# A helical minibinder against an InlB B-repeat-containing protein

The target is an InlB B-repeat-containing protein from Atopobiaceae, possibly a single domain of it. Its site combines one face of a helix with neighboring strands and loops, offering aliphatic, aromatic and charged side chains to a 71-residue minibinder.

Target sequence: PVREGYDFAGWYTDEACTVAYDFAAPVEGDMTLYAKWDQKSAAMYRLYNPYTGEHFYTSSAVERDSLVLVGWESEGEGWVAPSEGAPVYRLYNPYVEGGDHHYTLSVVERDYLVEQGWRDEGVGWYSASDEDGNAIKGAVPIYRQYNPYATTGTHNYTTSEVERDSLVAAGWNDEGVAWYGIR

Starting binder: SFEKIHEDHVQNVAAVVKNPTLEKLEEGQKRTEELYDFFKANGQKEFAAMMNGIWGALFGTKLNLKKKLAQ

Modelled complex:
């Protein structure tokens, strides 16, 4: 069987896919089998520049490893993004000292910033939502915070309500949900 | 290959940030800009994008070094 954006993960005897079908067992009467599907995905790595304060996000292990070698700190996985969904565009602002990355679902914002001379770094990942921002079932919100006292490294993205609340207590602005992950 | 050019630059910058001077950091930043333009002109969008994070590392190291020298 085939389902776009998913890998087939076996046949199950229950709708919740908790009991795998035993192909060696005798067939008994009427039986309904349920296909389990695993959503295709990418881990999103968070990196931190301790001198500029920037939090940076990539699914590229090459990029992660390269930046660690040159002095960024790896902060592990922030969330897991689906292989399809609403594209989140990554842009780079070369006009602030040290540079700064920006992430947006908005094609209008991307096009405007590129027109202003920002560097288009393409689709960074996908949100587990449609282009109107409607989360798919089971999606995990990614919260955004803004540091109003910084000129670079102004945004943080996290699934952690604890981290969000800590940053807000430290003076960052809560900017709500930016996009969605699958976990 | 483009991969080797990228890897060599990462290793060079890694060495500079471990034993920095202002001159070496500024040379690294200039080289990083040159490589951004090179990768972009050759259709290597991912390697071009990776130069931007390397710039930030060089800038941050330079800022830290200036703070230490001012103490």

All structures and effects on binding described here come from computation, not experiment. Mutations are always in the binder, and each mutant is built on and compared with the reference, the best design so far.

## 1. M50N + N64H

With M50N + N64H, the modelled interface improves. In binder helix 3, Met50 lies against target Val62 and Glu63. Asn50 keeps the Glu63 contact and hydrogen-bonds to target Ser66, whose hydroxyl plausibly suits an amide. Binder His64 meets target Tyr51 as Asn64 does, and binder Glu46 gains a hydrogen bond to target Ser60. Neither mutation can be credited alone, and both enter the reference.

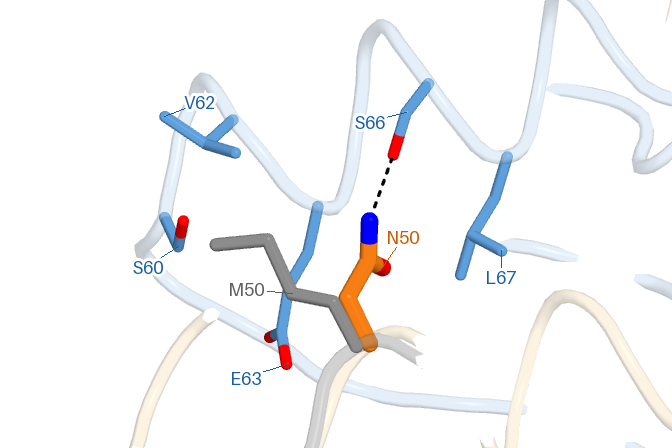
M50N beside target Val62, Glu63 and Ser66, with the old side chain gray, the new one orange and target residues blue. The close-ups each come from a single predicted structure, whose polar contacts are dashed; a bond that most other predictions lack is treated as absent in the text.

## 2. A14I + N50Q

A14I + N50Q is computed to be strongly unfavorable. Binder Gln50, one methylene longer than asparagine, retains target Glu63 but loses the Ser66 hydrogen bond. In helix 1, Ile14 still meets target Leu69, but binder Val10 leaves Ser66 and Leu69, and the bond from binder Glu46 disappears. The branched isoleucine may push helix 1 away. The reference stands.

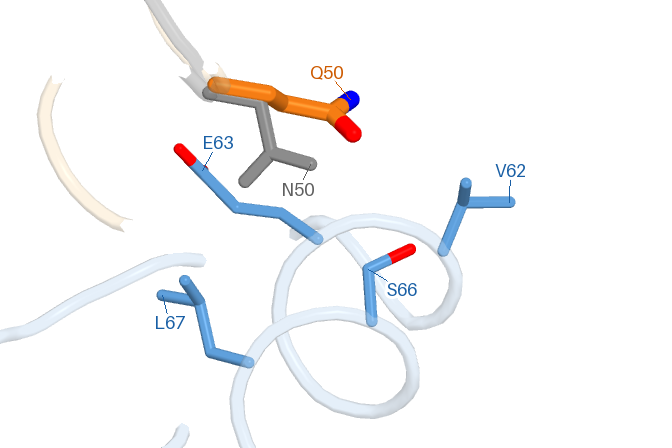
N50Q with target Val62, Glu63, Ser66 and Leu67.

## 3. A14Y + A49Y

A14Y + A49Y scores below the reference and is dropped. The tyrosines keep the alanines' partners, target Leu69 and Glu121 respectively. Binder Phe47 gains target Val62, but binder Val10 again loses Leu69, suggesting that bulk at position 14 displaces its neighbor.

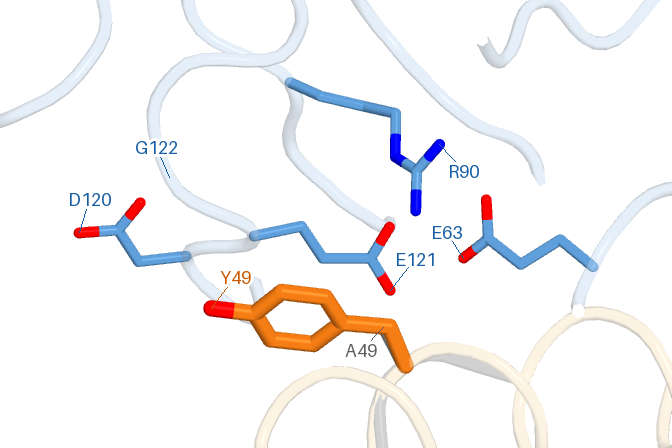
A49Y near target Arg90, Asp120 and Glu121.

## 4. T61Y

The predicted effect of T61Y is neutral. Binder Thr61, in helix 3, only grazes target Tyr51, whereas Tyr61 rests against it, and binder Phe47 closes on target Val62. The added contact brings no evident benefit, and threonine stays.

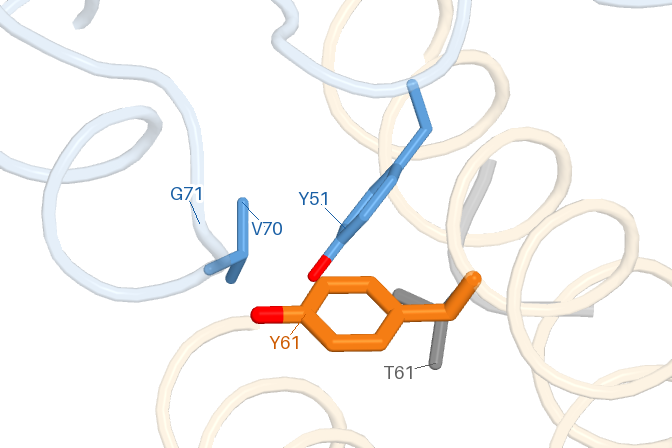
T61Y beside target Tyr51, Val70 and Gly71.

## 5. I54V + A57M

I54V + A57M leaves the modelled interface about level. Binder Ala57 meets target Val70, while the longer Met57 also reaches target Asn49, Tyr51, Gly71 and Trp72. However, binder Val17 loses Val70, and Val54 keeps only a faint contact with target Leu67. Gains and losses may cancel, and neither mutation is kept.

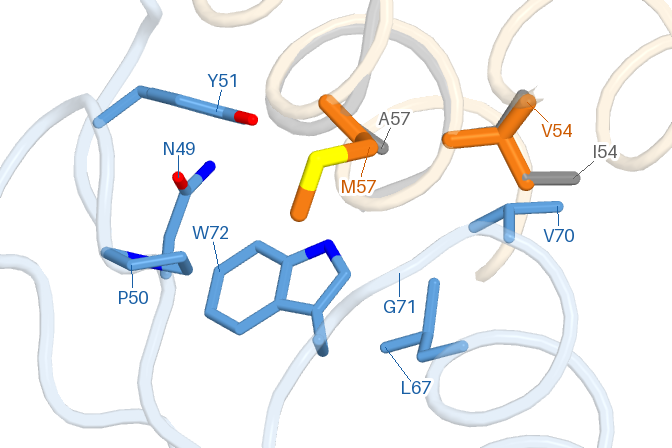
I54V + A57M with target Asn49, Tyr51, Leu67, Val70 and Trp72.

## 6. N50Y

N50Y scores about the same as the reference. Binder Tyr50 gives up the hydrogen bond to target Ser66, covers Val62 as well as Glu63, and bonds to target Ser60 in place of binder Glu46. The Ser66 bond thus appears replaceable when other contacts compensate. Asn50 remains.

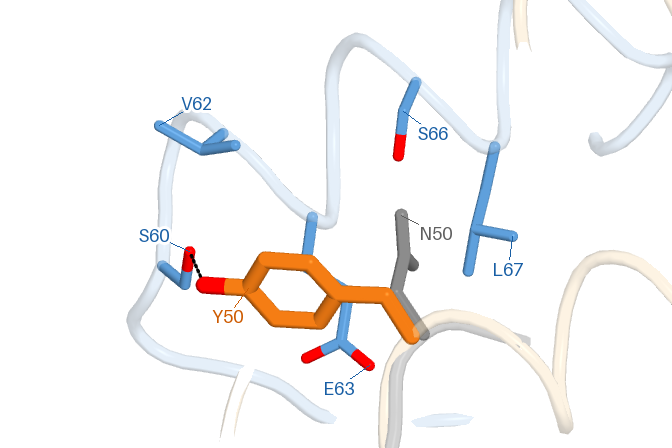
N50Y among target Ser60, Val62, Glu63 and Ser66.

## 7. F47Y

F47Y makes no appreciable computed difference and is not adopted. Either ring at this helix 3 position only brushes target Val62, and the added hydroxyl finds no partner on the target.

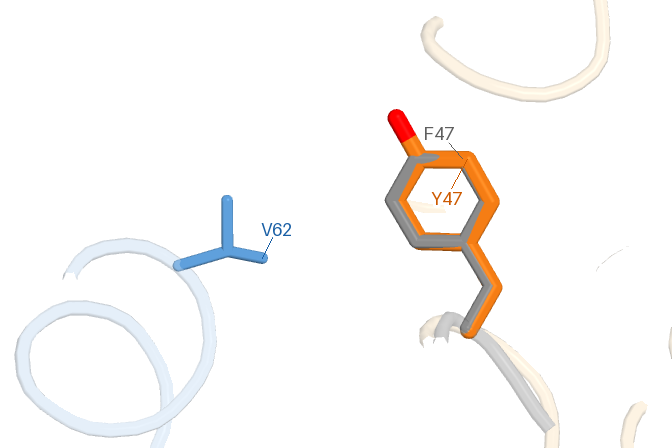
F47Y next to target Val62.

## 8. A49L + F59M

With A49L + F59M, the modelled interface deteriorates sharply. Binder Phe59 spans target loop residues Thr52, Glu97 and Gly98. Met59 loses Thr52, perhaps because a flexible chain covers these loops less well than a flat ring. Leu49 keeps target Glu121 but offers that acid only hydrocarbon. New contacts from binder Phe47 to target Val62 and binder Leu63 to target Glu97 do not compensate, and the mutant is discarded.

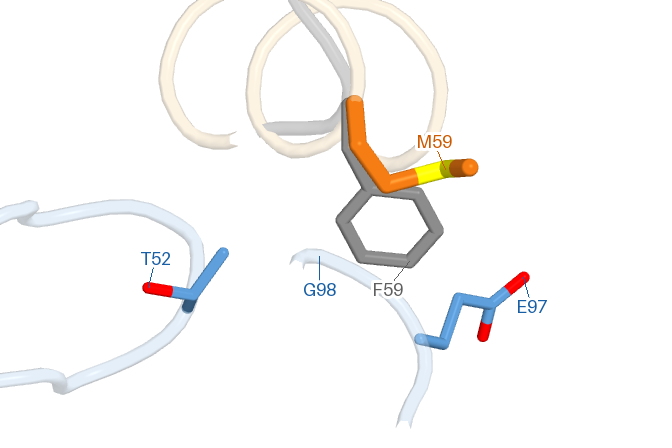
F59M with target Thr52, Glu97 and Gly98.

## 9. A49L + G56H

A49L + G56H is far less likely to bind, by the model, and is set aside. No reliable bound arrangement emerges, so the new contacts cannot be read. In the reference, the backbone of binder Gly56 hydrogen-bonds to target Asn49, an approach that may leave no room for histidine. Leu49, shared with the previous mutant, could also be responsible.

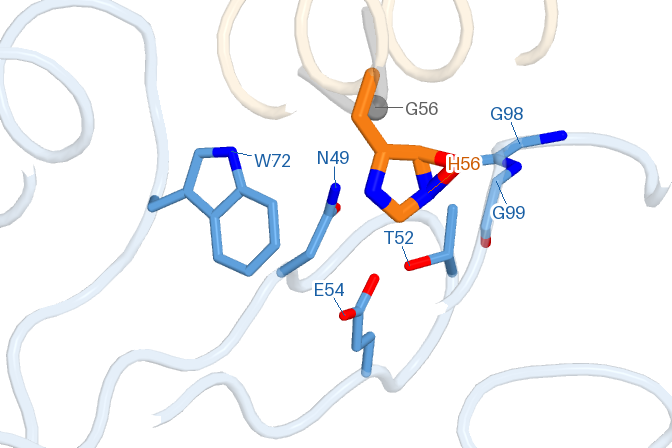
G56H near target Asn49, Thr52 and Trp72.

## 10. H6F + A49N

The predicted effect of H6F + A49N is positive. In binder helix 1, His6 only skims target Val62 and Ser66, while the more hydrophobic Phe6 settles against both. Binder Asn49 keeps alanine's contact with target Glu121 and adds a hydrogen bond to its backbone. Either change may contribute, despite the loss of the bond from binder Glu46 to target Ser60. This mutant becomes the reference.

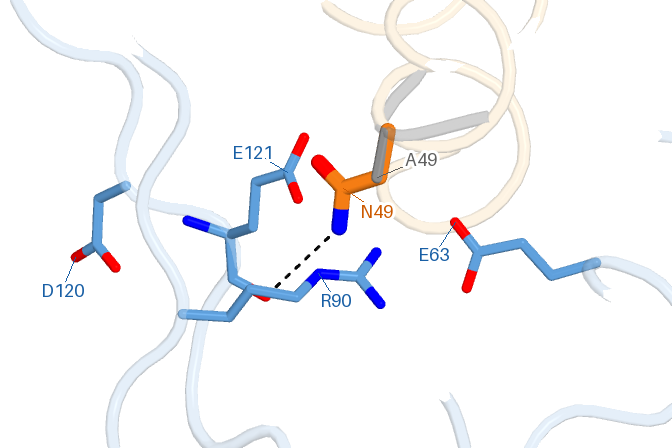
A49N beside target Arg90, Asp120 and Glu121.

## 11. N52W + L63I

N52W + L63I is computed to be unfavorable. Binder Asn52, in helix 3, lies against target Tyr92 and hydrogen-bonds to Arg119 and Glu121, as suits an amide that both accepts and donates. Trp52 keeps only Tyr92, and binder Tyr36 loses Arg119. Ile63 also gives up leucine's marginal contact with target Tyr51. The broken polar network is the likelier cause, and the reference is unchanged.

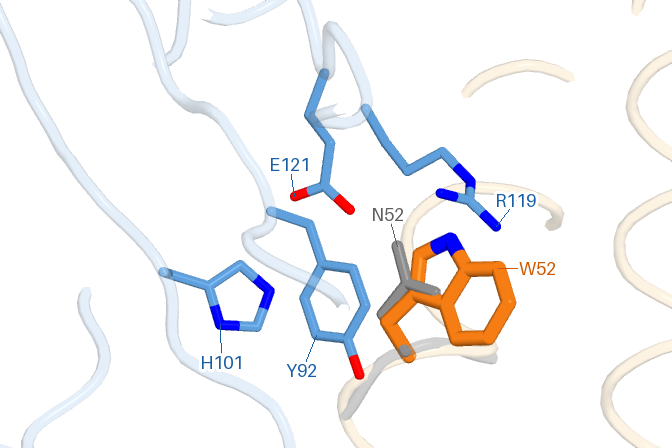
N52W with target Tyr92, His101, Arg119 and Glu121.

## 12. F6W + I54L

F6W + I54L scores below the reference and goes no further. Binder Trp6 keeps target Val62 but loses Ser66, while Leu54, like isoleucine, hardly reaches target Leu67 and Val70. Binder Val10 loses target Leu69 and binder Asn50 loses target Glu63, so the larger ring may disturb the fit along the target helix.

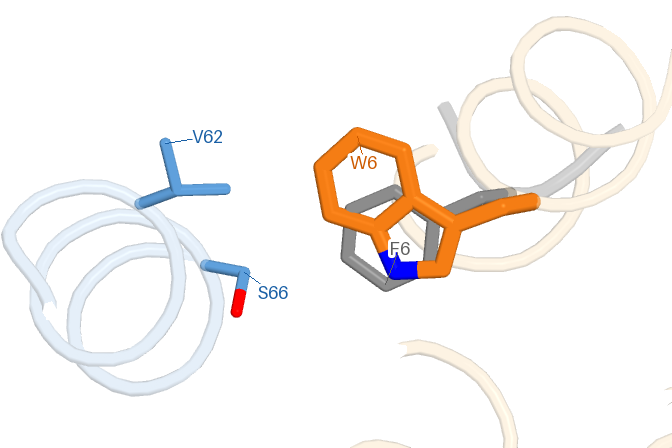
F6W beside target Val62 and Ser66.

## 13. F6M

F6M alone has a negative predicted effect. Binder Met6 loses target Val62 and barely reaches Ser66. Hydrophobicity therefore seems insufficient here without the size and shape of a phenyl ring, and Phe6 is retained.

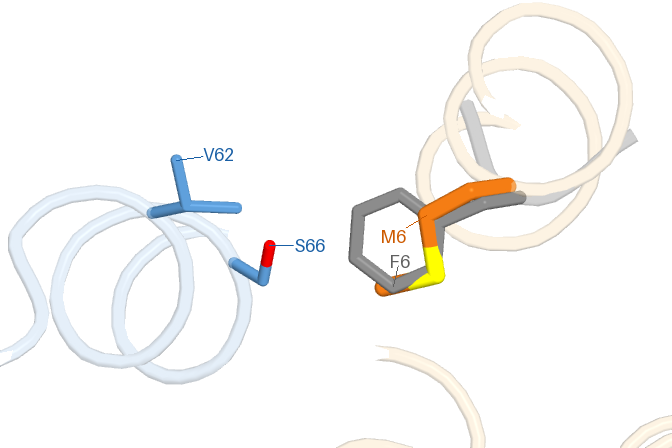
F6M beside target Val62 and Ser66.

## 14. W55F + G60A

W55F + G60A is less likely to bind, by the model. In helix 3, binder Trp55 rests on target Gly98, whereas Phe55 leaves it and just grazes target Tyr92. Binder Phe6 also loses target Ser66. These losses apparently outweigh the gains: Ala60 meets target Tyr51 more fully than glycine does, binder His64 hydrogen-bonds to Tyr51, and binder Glu33 forms a salt bridge with target Arg119. Neither mutation is kept.

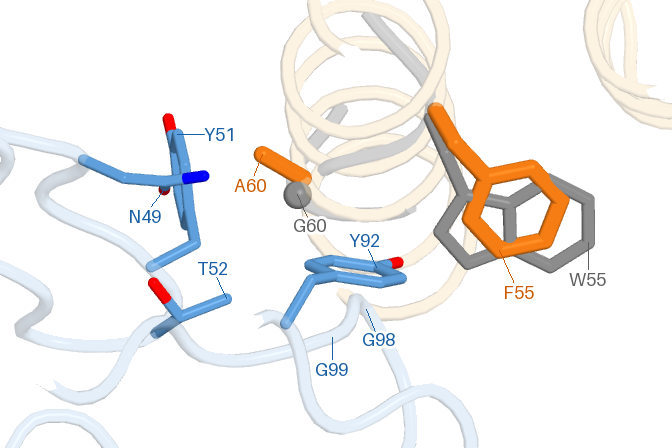
W55F + G60A with target Tyr51, Thr52, Tyr92 and Gly98.

## 15. W55Y

W55Y is computed to be favorable and gives the new reference. Binder Tyr55 preserves the contact with target Gly98, where the absence of a side chain lets a ring approach the backbone. Binder Glu33 gains the salt bridge with target Arg119, but so does the previous mutant, so the contacts only partly explain tyrosine's advantage.

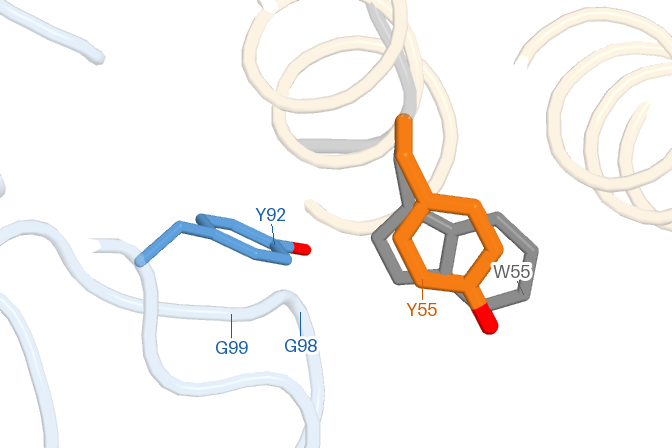
W55Y near target Tyr92, Gly98 and Gly99.

## 16. E33D + Y36V

The modelled interface deteriorates with E33D + Y36V. Both helix 2 residues withdraw from target Arg119: the shorter Asp33 loses the salt bridge, and Val36 keeps little of the contact made by the tyrosine ring. Binder Lys40 now lies near the arginine, probably adding repulsion between like charges. The reference stands.

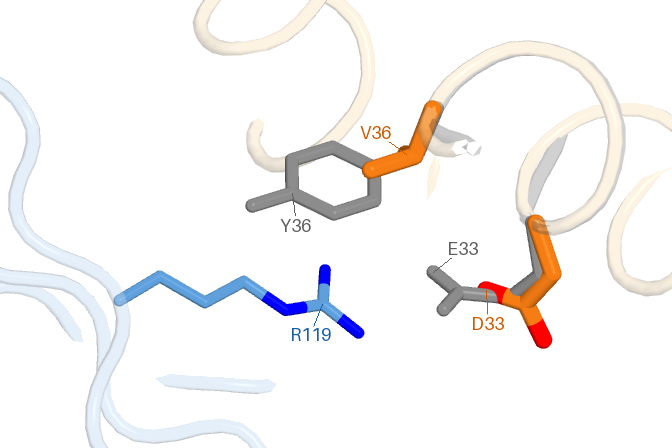
E33D + Y36V beside target Arg119.

## What the target asks of a binder

The best design is mutant 15, which carries H6F + A49N + M50N + W55Y + N64H. It scores far above the starting binder, and its interface is predicted with confidence.

Final binder: SFEKIFEDHVQNVAAVVKNPTLEKLEEGQKRTEELYDFFKANGQKEFANNMNGIYGALFGTKLHLKKKLAQ

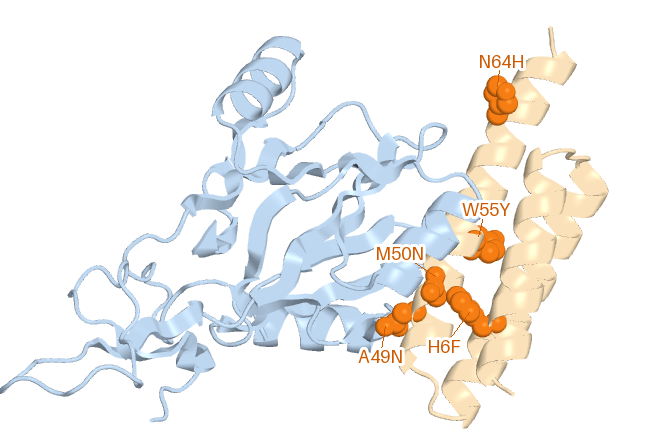
The whole final complex, with the target pale blue, the binder pale orange and side chains that differ from the start as orange spheres.

Along the target helix, the predictions favor a close-fitting nonpolar face: binder Phe6 against target Val62 and Ser66, with binder Val10, Val13, Val17 and Ala57 covering target Leu69 and Val70. Binder position 14 appears best kept small.

The polar target residues are matched by short amides. Binder Asn49 bonds to the backbone of target Glu121, binder Asn50 to target Ser66 (tyrosine at 50 does about as well), and binder Asn52 to target Arg119 and Glu121. Arg119 also takes a long acid and a ring, binder Glu33 and Tyr36.

At the target loops, the models favor binder Tyr55 and Phe59 over target Gly98 and its surroundings, with binder His64 against target Tyr51. Binder Gly53 and Gly56 allow backbone hydrogen bonds to target Trp72 and Asn49, respectively.

The predictions argue against methionine at binder position 6. Less certainly, because the evidence comes from paired mutations, they disfavor tryptophan at 6, bulk at 14, 49, 52 or 56, glutamine at 50, phenylalanine at 55, methionine at 59, and shorter side chains at 33 and 36. Added contact alone, as with tyrosine at 61, does not ensure better predicted binding.